# A nanobody against a bacterial DUF4258 protein

The starting design was a nanobody (VHH) that used all three CDRs and part of its framework to sit across several strands and loops of its target, a bacterial DUF4258 domain-containing protein. All structures and binding outcomes described here were computed, not measured.

Target sequence: MQERNIRRDDVKNCIMHGEIIENYPDDFPHPSCLIYGYTINDRSVIHVVVSCNGENVGIITAYFPDSDEFENDLKTRKR

Starting nanobody: QVQLVESGGGLVQAGGSLRLSCAASGSLRIILAMGWYRQAPGKQRELVAAILGSGDTFYADSVKGRFTISRDNAKNTVYLQMNSLKPGDTAVYYCNLLQLTSYGSEHYWGQGTQVTVSS

Folding the sequences together gives this model.
Amino acid sequence: MQERNIRRDDVKNCIMHGEIIENYPDDFPHPSCLIYGYTINDRSVIHVVVSCNGENVGIITAYFPDSDEFENDLKTRKR
Amino acid sequence: QVQLVESGGGLVQAGGSLRLSCAASGSLRIILAMGWYRQAPGKQRELVAAILGSGDTFYADSVKGRFTISRDNAKNTVYLQMNSLKPGDTAVYYCNLLQLTSYGSEHYWGQGTQVTVSS
């Protein structure tokens, strides 16, 4: 049985082809956003938080979203 | 609840060094960044240094080359090594934690620690 890992290529795929689902304009040192996308091989949903320092996108973190925190679409936060 | 405990401030002569610590505890989730702000009397609070969840760092121009931010992930603790201190570094230094919660990204602030640099 193989552990689920998020690889660098999965993160790049999510950034290139994913959907911005939240914006965090007050994040430091630069504004950031949450991107919804998929891993390459098994098409698992992942979330990637990125920041923009004007010209470049920086990867802050990536994770598999938890159904405790998100609705079944894995895009809408539970309140 | 999230608690931030700052330590390491004090009085130091110009040219001296101090090391600030900030330990985070409580309801910790996905930490996006930890960092240090400072506020001198009559001035706006400014970001001094940050370390992101990725490990990347940021420094304000006024402290580059003199201050170093680092993190101990096992302790959820961030450090600010402040070298070559100048009277202009005198301020209250505040730790900030930025984490991802069910409401999006949220900031948490420490109580502040005074740093005073005498000439």

With residues numbered sequentially along each chain, the target's Phe28 and Pro29 formed a loop cradled by framework and CDR side chains. CDR1 and CDR2 covered strand residues Val49, Ile60 and Tyr63 of the target, and the binder's Arg29 made a salt bridge with target Glu69. CDR3 ran past target Tyr24, Asp27 and Arg77. Each candidate was made from the best design so far, called the parent, and compared with it.

## CDR3 and the target's strands

The first candidate changed binder Leu100, which lay against target Tyr24, Tyr63 and Arg77, to Arg. It underperformed in silico and could not be placed reliably on the target. A positive charge probably sat poorly in a partly aromatic site that already held an arginine.

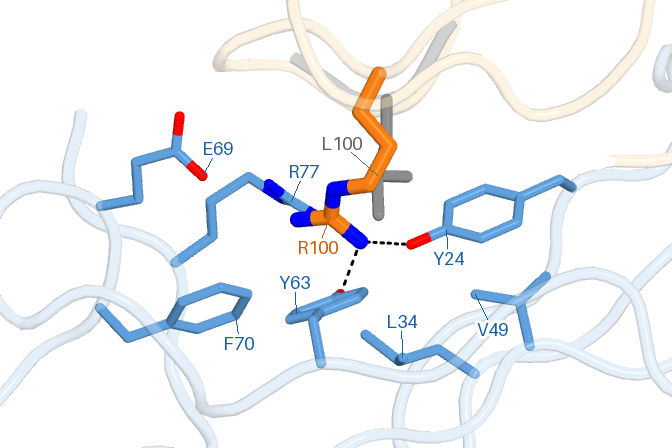
Leu100 to Arg, with the old side chain in gray, the new one in orange, and target residues including Tyr24, Tyr63 and Arg77 in blue. These views use one predicted model apiece and draw its polar contacts as dashes; the text counts only contacts that most of the models share.

Next came Leu32 to Gly, Gly53 to Arg and Leu100 to Pro. Leu32 had covered target Val49 and Ile60, Gly53 had grazed Ile60, and Leu100 had occupied the tyrosine site. The predicted effect was negative, with no dependable binding mode. Losing two leucines plausibly removed useful hydrophobic surface, though no single mutation could be blamed.

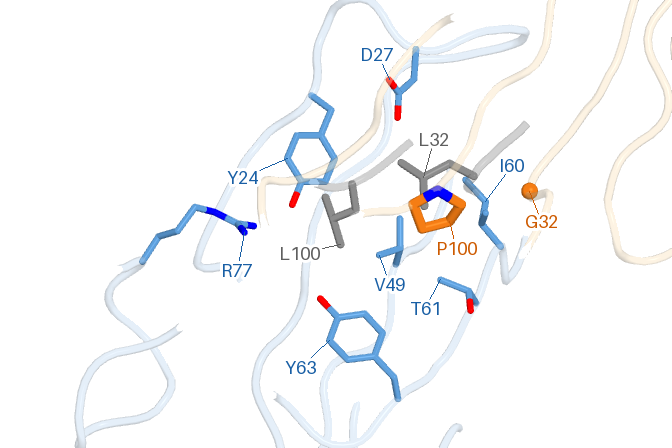
Leu100 to Pro and Leu32 to Gly, with target Tyr24, Val49, Ile60 and Tyr63.

Ser54 to Gln was paired with Tyr103 to His. The serine had rested on target Ile60, their backbones hydrogen bonded, while the tyrosine had leaned on target Arg79. This candidate was inferior by the score, and its placement was uncertain. A longer side chain at 54 may have disturbed the close approach of the backbones.

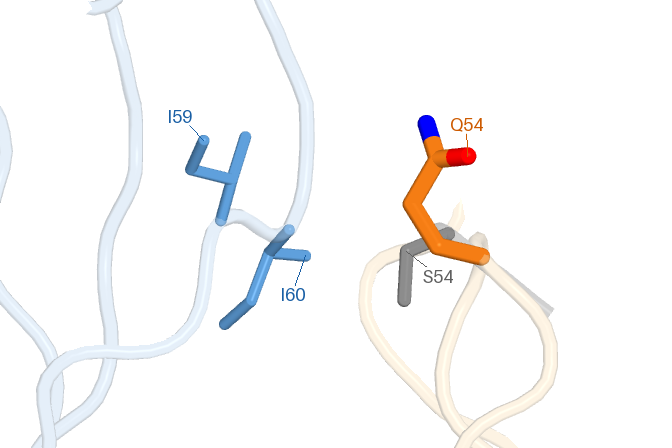
Ser54 to Gln beside target Ile59 and Ile60.

Another candidate combined Ile30 to Leu, Gly35 to Leu and Thr101 to Gln. Ile30 had contacted target Tyr63, Gly35 had just reached target Phe28, and the backbone of Thr101 had hydrogen bonded to target Arg77. The set was predicted to be harmful. Without a trustworthy structure, the contacts offered no explanation.

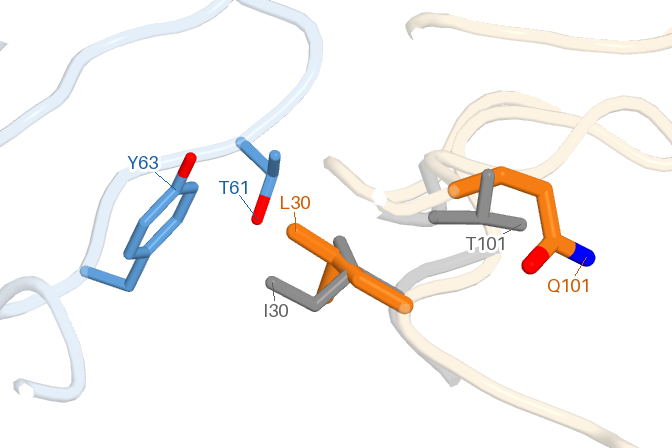
Ile30 to Leu and Thr101 to Gln, with target Thr61 and Tyr63.

Leu100 to Phe and Thr101 to Tyr put rings at neighboring positions that had both engaged target Arg77, the first also meeting Tyr24 and Tyr63. The pair underperformed the parent in silico and gave no convincing pose. Two bulky aromatics may have been more than this stretch of CDR3 could accommodate.

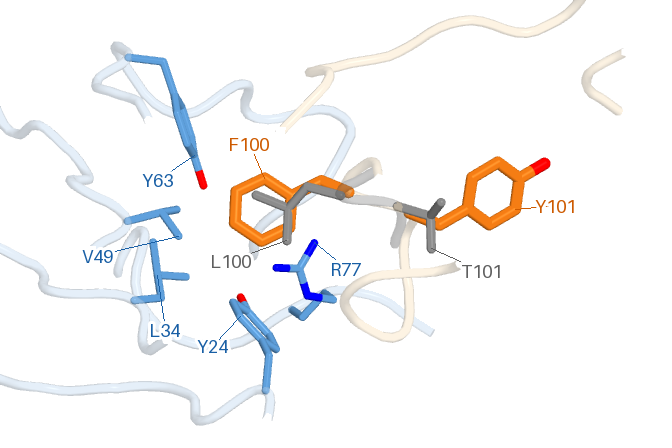
Leu100 to Phe and Thr101 to Tyr, with target Tyr24, Tyr63 and Arg77.

## Around target Ile60, Tyr63 and Phe28

Binder Gly53, only marginally in contact with target Ile60, was changed to Met. This was predicted to be harmless but no improvement, so the parent stayed. The methionine merely brushed target Ile60 and Thr61, although binder Leu52 gained packing against Ile60. Apparently the long side chain found little to bury itself against.

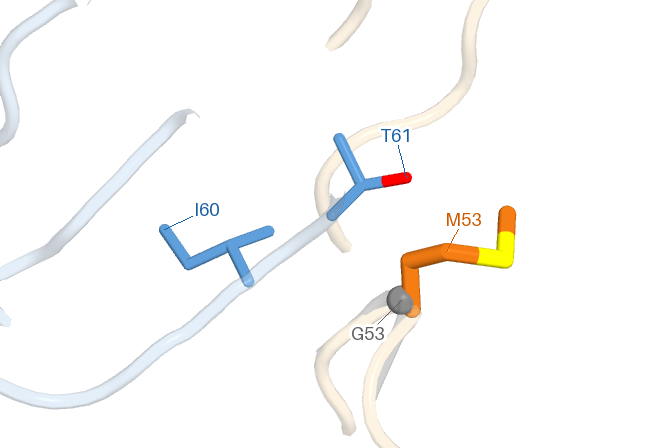
Gly53 to Met near target Ile60 and Thr61.

Ile30 to Leu was then tried alone, at the CDR1 contact with target Tyr63. Its predicted effect was negative, and the complex became poorly defined. Since these side chains are isomers, shape or backbone preference was a likelier cause than hydrophobicity.

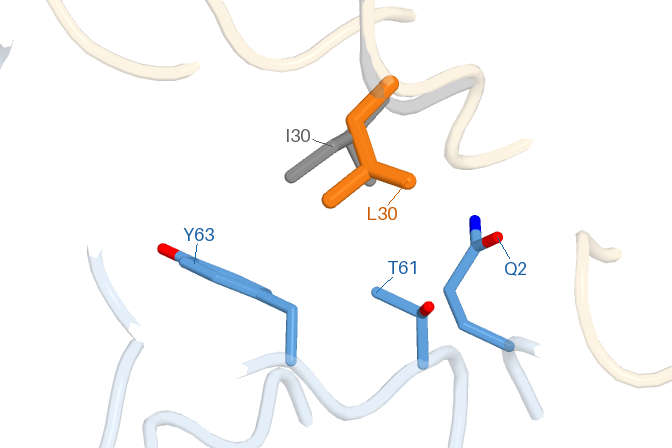
Ile30 to Leu, with target Gln2, Thr61 and Tyr63.

Ala50 to Tyr, Leu98 to Ile and Thr101 to Asp came together. Ala50 and Leu98 had flanked target Phe28, Leu98 also touching Asp27, and Thr101 had made its backbone bond to target Arg77. By the score, the result was inferior. No reliable pose emerged, but a tyrosine replacing alanine could well have taken space that the target's ring needed.

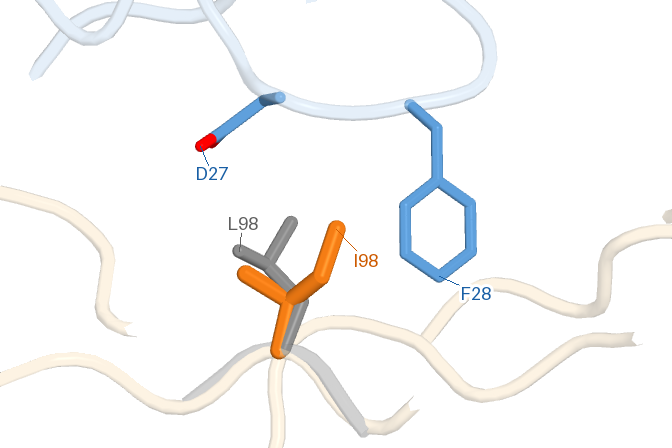
Leu98 to Ile, laid onto the parent's pose, with target Asp27 and Phe28.

The following candidate carried Leu32 to Ile, Gly53 to Asn and Ser102 to Thr. Leu32 had sat on target Val49 and Ile60, with Gly53 at that patch's edge, and Ser102 had skimmed target Glu69, Arg77 and Lys78. It underperformed in silico, leaving the binding geometry unresolved. Altered branching at 32 was one possible cause among the three.

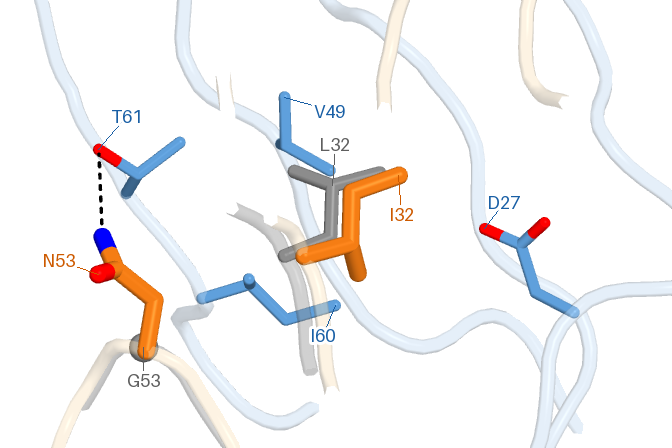
Leu32 to Ile and Gly53 to Asn, with target Val49, Ile60 and Thr61.

Ala33 to Val and Ser54 to Gly altered, respectively, a contact with target Phe28 and the residue paired with the backbone of target Ile60. Together they were predicted to be harmful, and the nanobody had no clear placement. Valine might have crowded the ring, or glycine might have loosened CDR2.

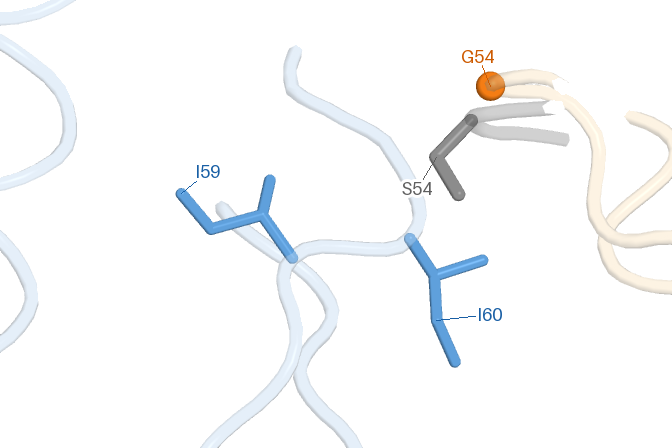
Ser54 to Gly, laid onto the parent's pose, beside target Ile59 and Ile60.

Met34 to Ser accompanied Thr101 to Lys. The methionine had scarcely reached target Phe28, and the threonine had bonded through its backbone to target Arg77. The predicted effect was negative, without a credible pose. Position 34 usually points into a nanobody's core, so serine may have undermined CDR1, though the lysine could also have contributed.

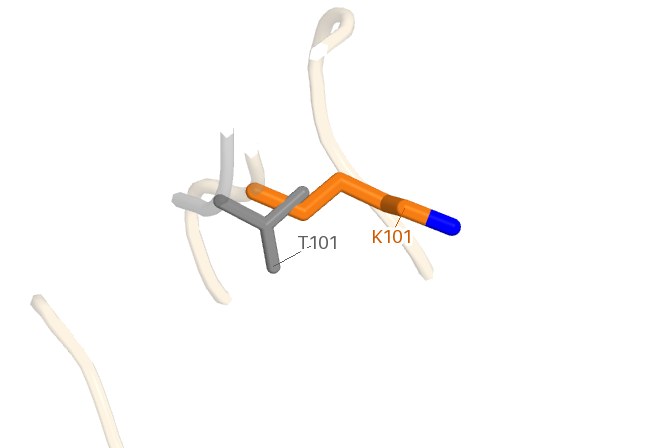
Thr101 to Lys, with no target residue near enough to be drawn.

Gly53 to Ala added one methyl group where the binder had only grazed target Ile60. This candidate outperformed the starting design in silico and became the parent. Ala53 now packed against Ile60. A methyl held close to the backbone seemed to fill a small hydrophobic gap that the longer, more flexible methionine had not used well.

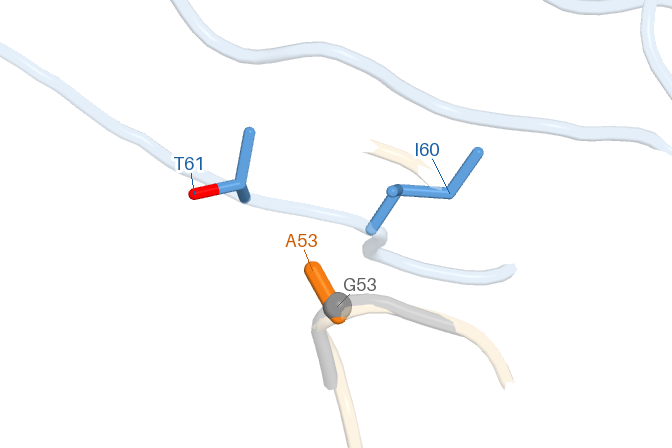
Gly53 to Ala near target Ile60 and Thr61.

## CDR3 and the target's Tyr24 to Phe28 stretch

With Ala53 in place, the next candidate introduced Ile30 to Met, Leu98 to Gly and Tyr103 to His. On the target, Ile30 had touched Tyr63, Leu98 had touched Asp27 and Phe28, and Tyr103 had touched Arg79. It was superior by the score, and all three mutations were carried forward.

Met30 reached both Thr61 and Tyr63 of the target, whereas Gly98 kept only a faint contact with target Phe28, and His103 with target Arg77 and Arg79. Binder His107 gave up its packing on target Phe28 and its bond to the backbone of target Asp26, instead resting against Asp26 and hydrogen bonding to Asp27. Binder Ser102 lost a backbone hydrogen bond to target Arg79. Methionine's reach or a more flexible CDR3 could have explained the gain, but neither was tested alone.

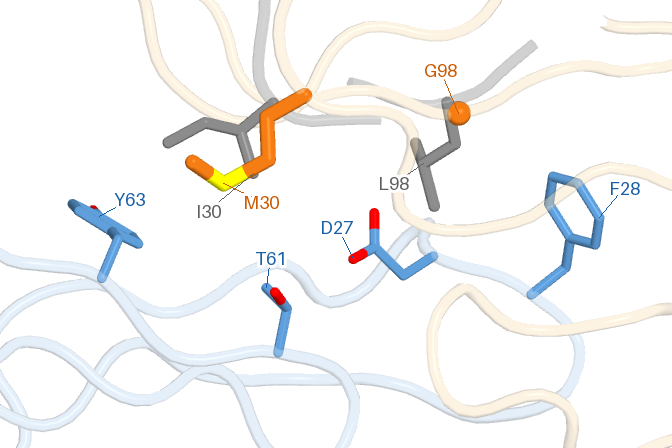
Ile30 to Met and Leu98 to Gly, with target Asp27, Phe28, Thr61 and Tyr63.

Met30 to Leu, Ala53 to Trp and Gly104 to Gln followed. Met30 had spanned target Thr61 and Tyr63, Ala53 had met target Ile60, and Gly104 had lightly touched target Glu22, Tyr24 and Arg77. The predicted effect was strongly negative, and no pose could be trusted. Leucine at 30 had already fared poorly, and the other two mutations probably added bulk where space was short.

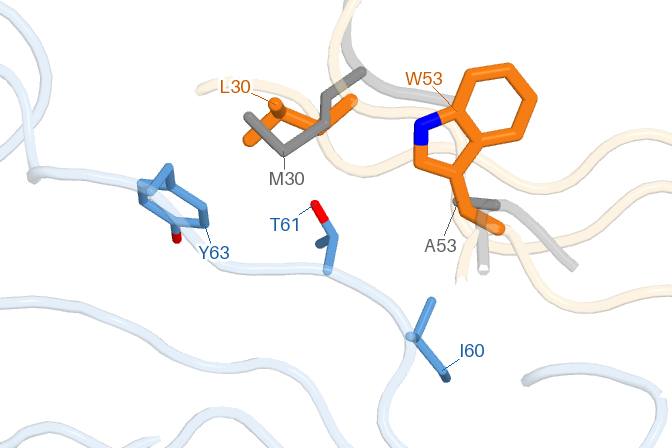
Met30 to Leu and Ala53 to Trp, with target Ile60, Thr61 and Tyr63.

Gly104 to Ala was combined with Ser105 to Met. Next to the glycine's glancing contacts, the serine had lain against target Tyr24 and hydrogen bonded to target Asp27. This pair underperformed by a wide margin in silico, with no well-defined complex. Methionine lacks serine's hydroxyl, so losing that bond was a plausible cost, as was restricting the loop at 104.

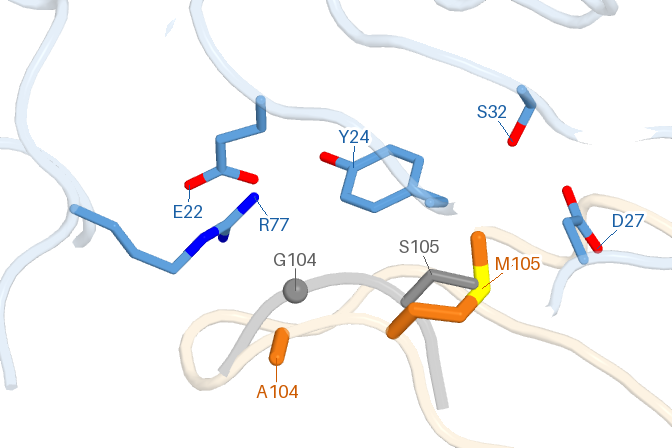
Ser105 to Met and Gly104 to Ala, with target Glu22, Tyr24 and Asp27.

Gly35 to Trp, Asn96 to Gly and Gly98 to Arg all bordered target Phe28, which the asparagine had packed against and both glycines had barely reached. They were predicted to be very harmful, and the binding mode was uncertain. Two large side chains may have filled the ring's cradle while one of its walls was removed.

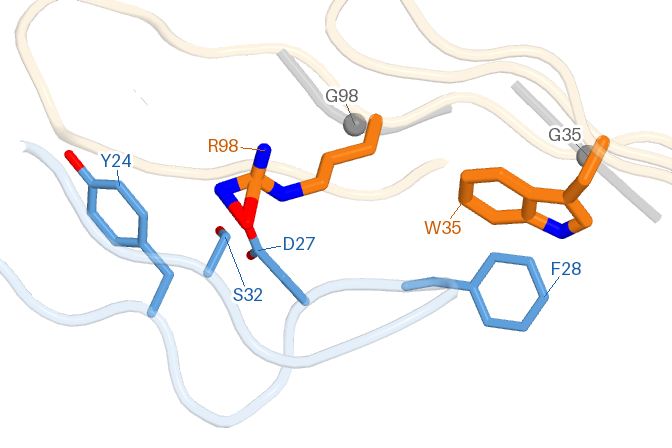
Gly98 to Arg and Gly35 to Trp, with target Tyr24, Asp27 and Phe28.

## Around target Arg77

Gly104 to Thr was tried alone, where the binder had passed lightly over target Glu22, Tyr24 and Arg77. It was far inferior by the score. Thr104 retained only a slight contact with Tyr24, while target Phe28 gained packing from binder His107 and lost it from binder Leu47. These modest shifts hardly explained so large a drop; the loop may have needed a backbone conformation that favors glycine.

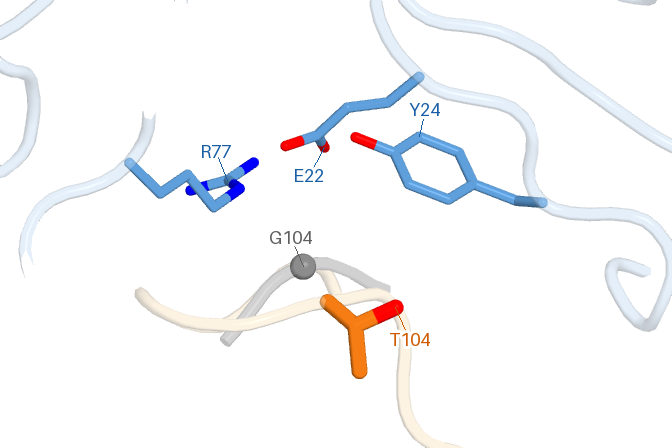
Gly104 to Thr, with target Glu22, Tyr24 and Arg77.

Leu52 to Thr was paired with Ser102 to Arg. The leucine had contacted target Pro29 and Ile60, and the serine had just reached target Glu69 and Arg77. The predicted effect was positive, and both mutations were kept. Thr52 held only the Pro29 contact, while Arg102 lay against Glu69 and made a backbone hydrogen bond to Arg77. Binder His107 recovered its bond to the backbone of target Asp26 and packed against target Asp27 and Phe28. Arginine plausibly suited the acidic Glu69, although no salt bridge between them was modelled and its effect could not be separated from that of Thr52.

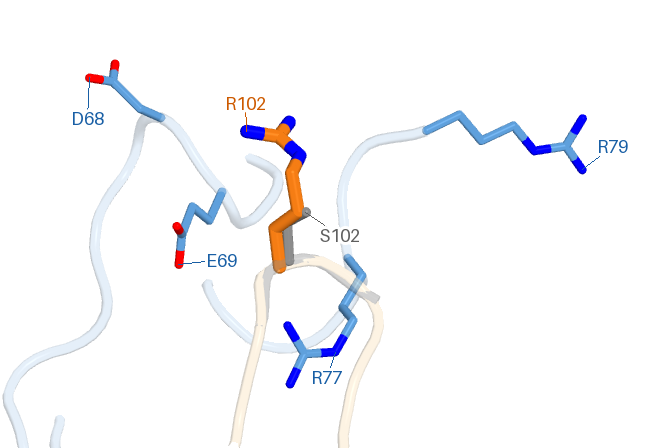
Ser102 to Arg, with target Asp68, Glu69, Arg77 and Arg79.

## The whole interface

That candidate was the best overall, carrying Ile30 to Met, Leu52 to Thr, Gly53 to Ala, Leu98 to Gly, Ser102 to Arg and Tyr103 to His. It far outperformed the starting design in silico, and its interface was predicted with moderate confidence.

Final nanobody: QVQLVESGGGLVQAGGSLRLSCAASGSLRMILAMGWYRQAPGKQRELVAAITASGDTFYADSVKGRFTISRDNAKNTVYLQMNSLKPGDTAVYYCNLGQLTRHGSEHYWGQGTQVTVSS

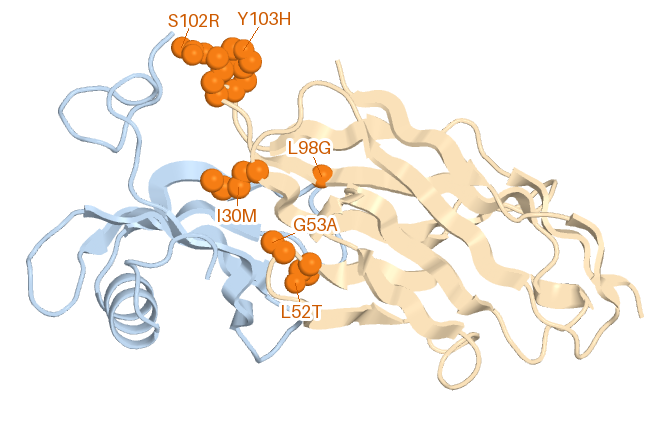
The final complex, with the target in pale blue, the binder in pale orange, and side chains that differ from the start as orange spheres.

The predictions favored a binder that cradled target Phe28 and Pro29, with small Ala33 and Ala50 surrounded by Leu47, Thr52, Phe58, Asn96 and His107. Over the target's strands they favored closely fitted nonpolar side chains: binder Met30 on Thr61 and Tyr63, Leu32 on Val49 and Ile60, Ala53 on Ile60, and Leu100 on Tyr24 and Tyr63. Of the retained mutations, only Ala53 was predicted to be helpful in a test of its own.

Polar contacts completed the preferred interface. Binder Ser54 bonded to the target's backbone at Ile59 and Ile60, Ser105 and His107 bonded to target Asp27, and Arg29 and Arg102 met target Glu69. The backbone at binder positions 101 and 102 held target Arg77.

The clearest things to avoid, each predicted to be harmful alone, were Leu at binder position 30, Arg at 100 and especially Thr at 104, where every candidate lacking glycine fell far behind. Less certainly, because those mutations came in groups, the predictions also disfavored adding bulk around target Phe28 and replacing the binder's Leu32, Ser54, Thr101 or Ser105.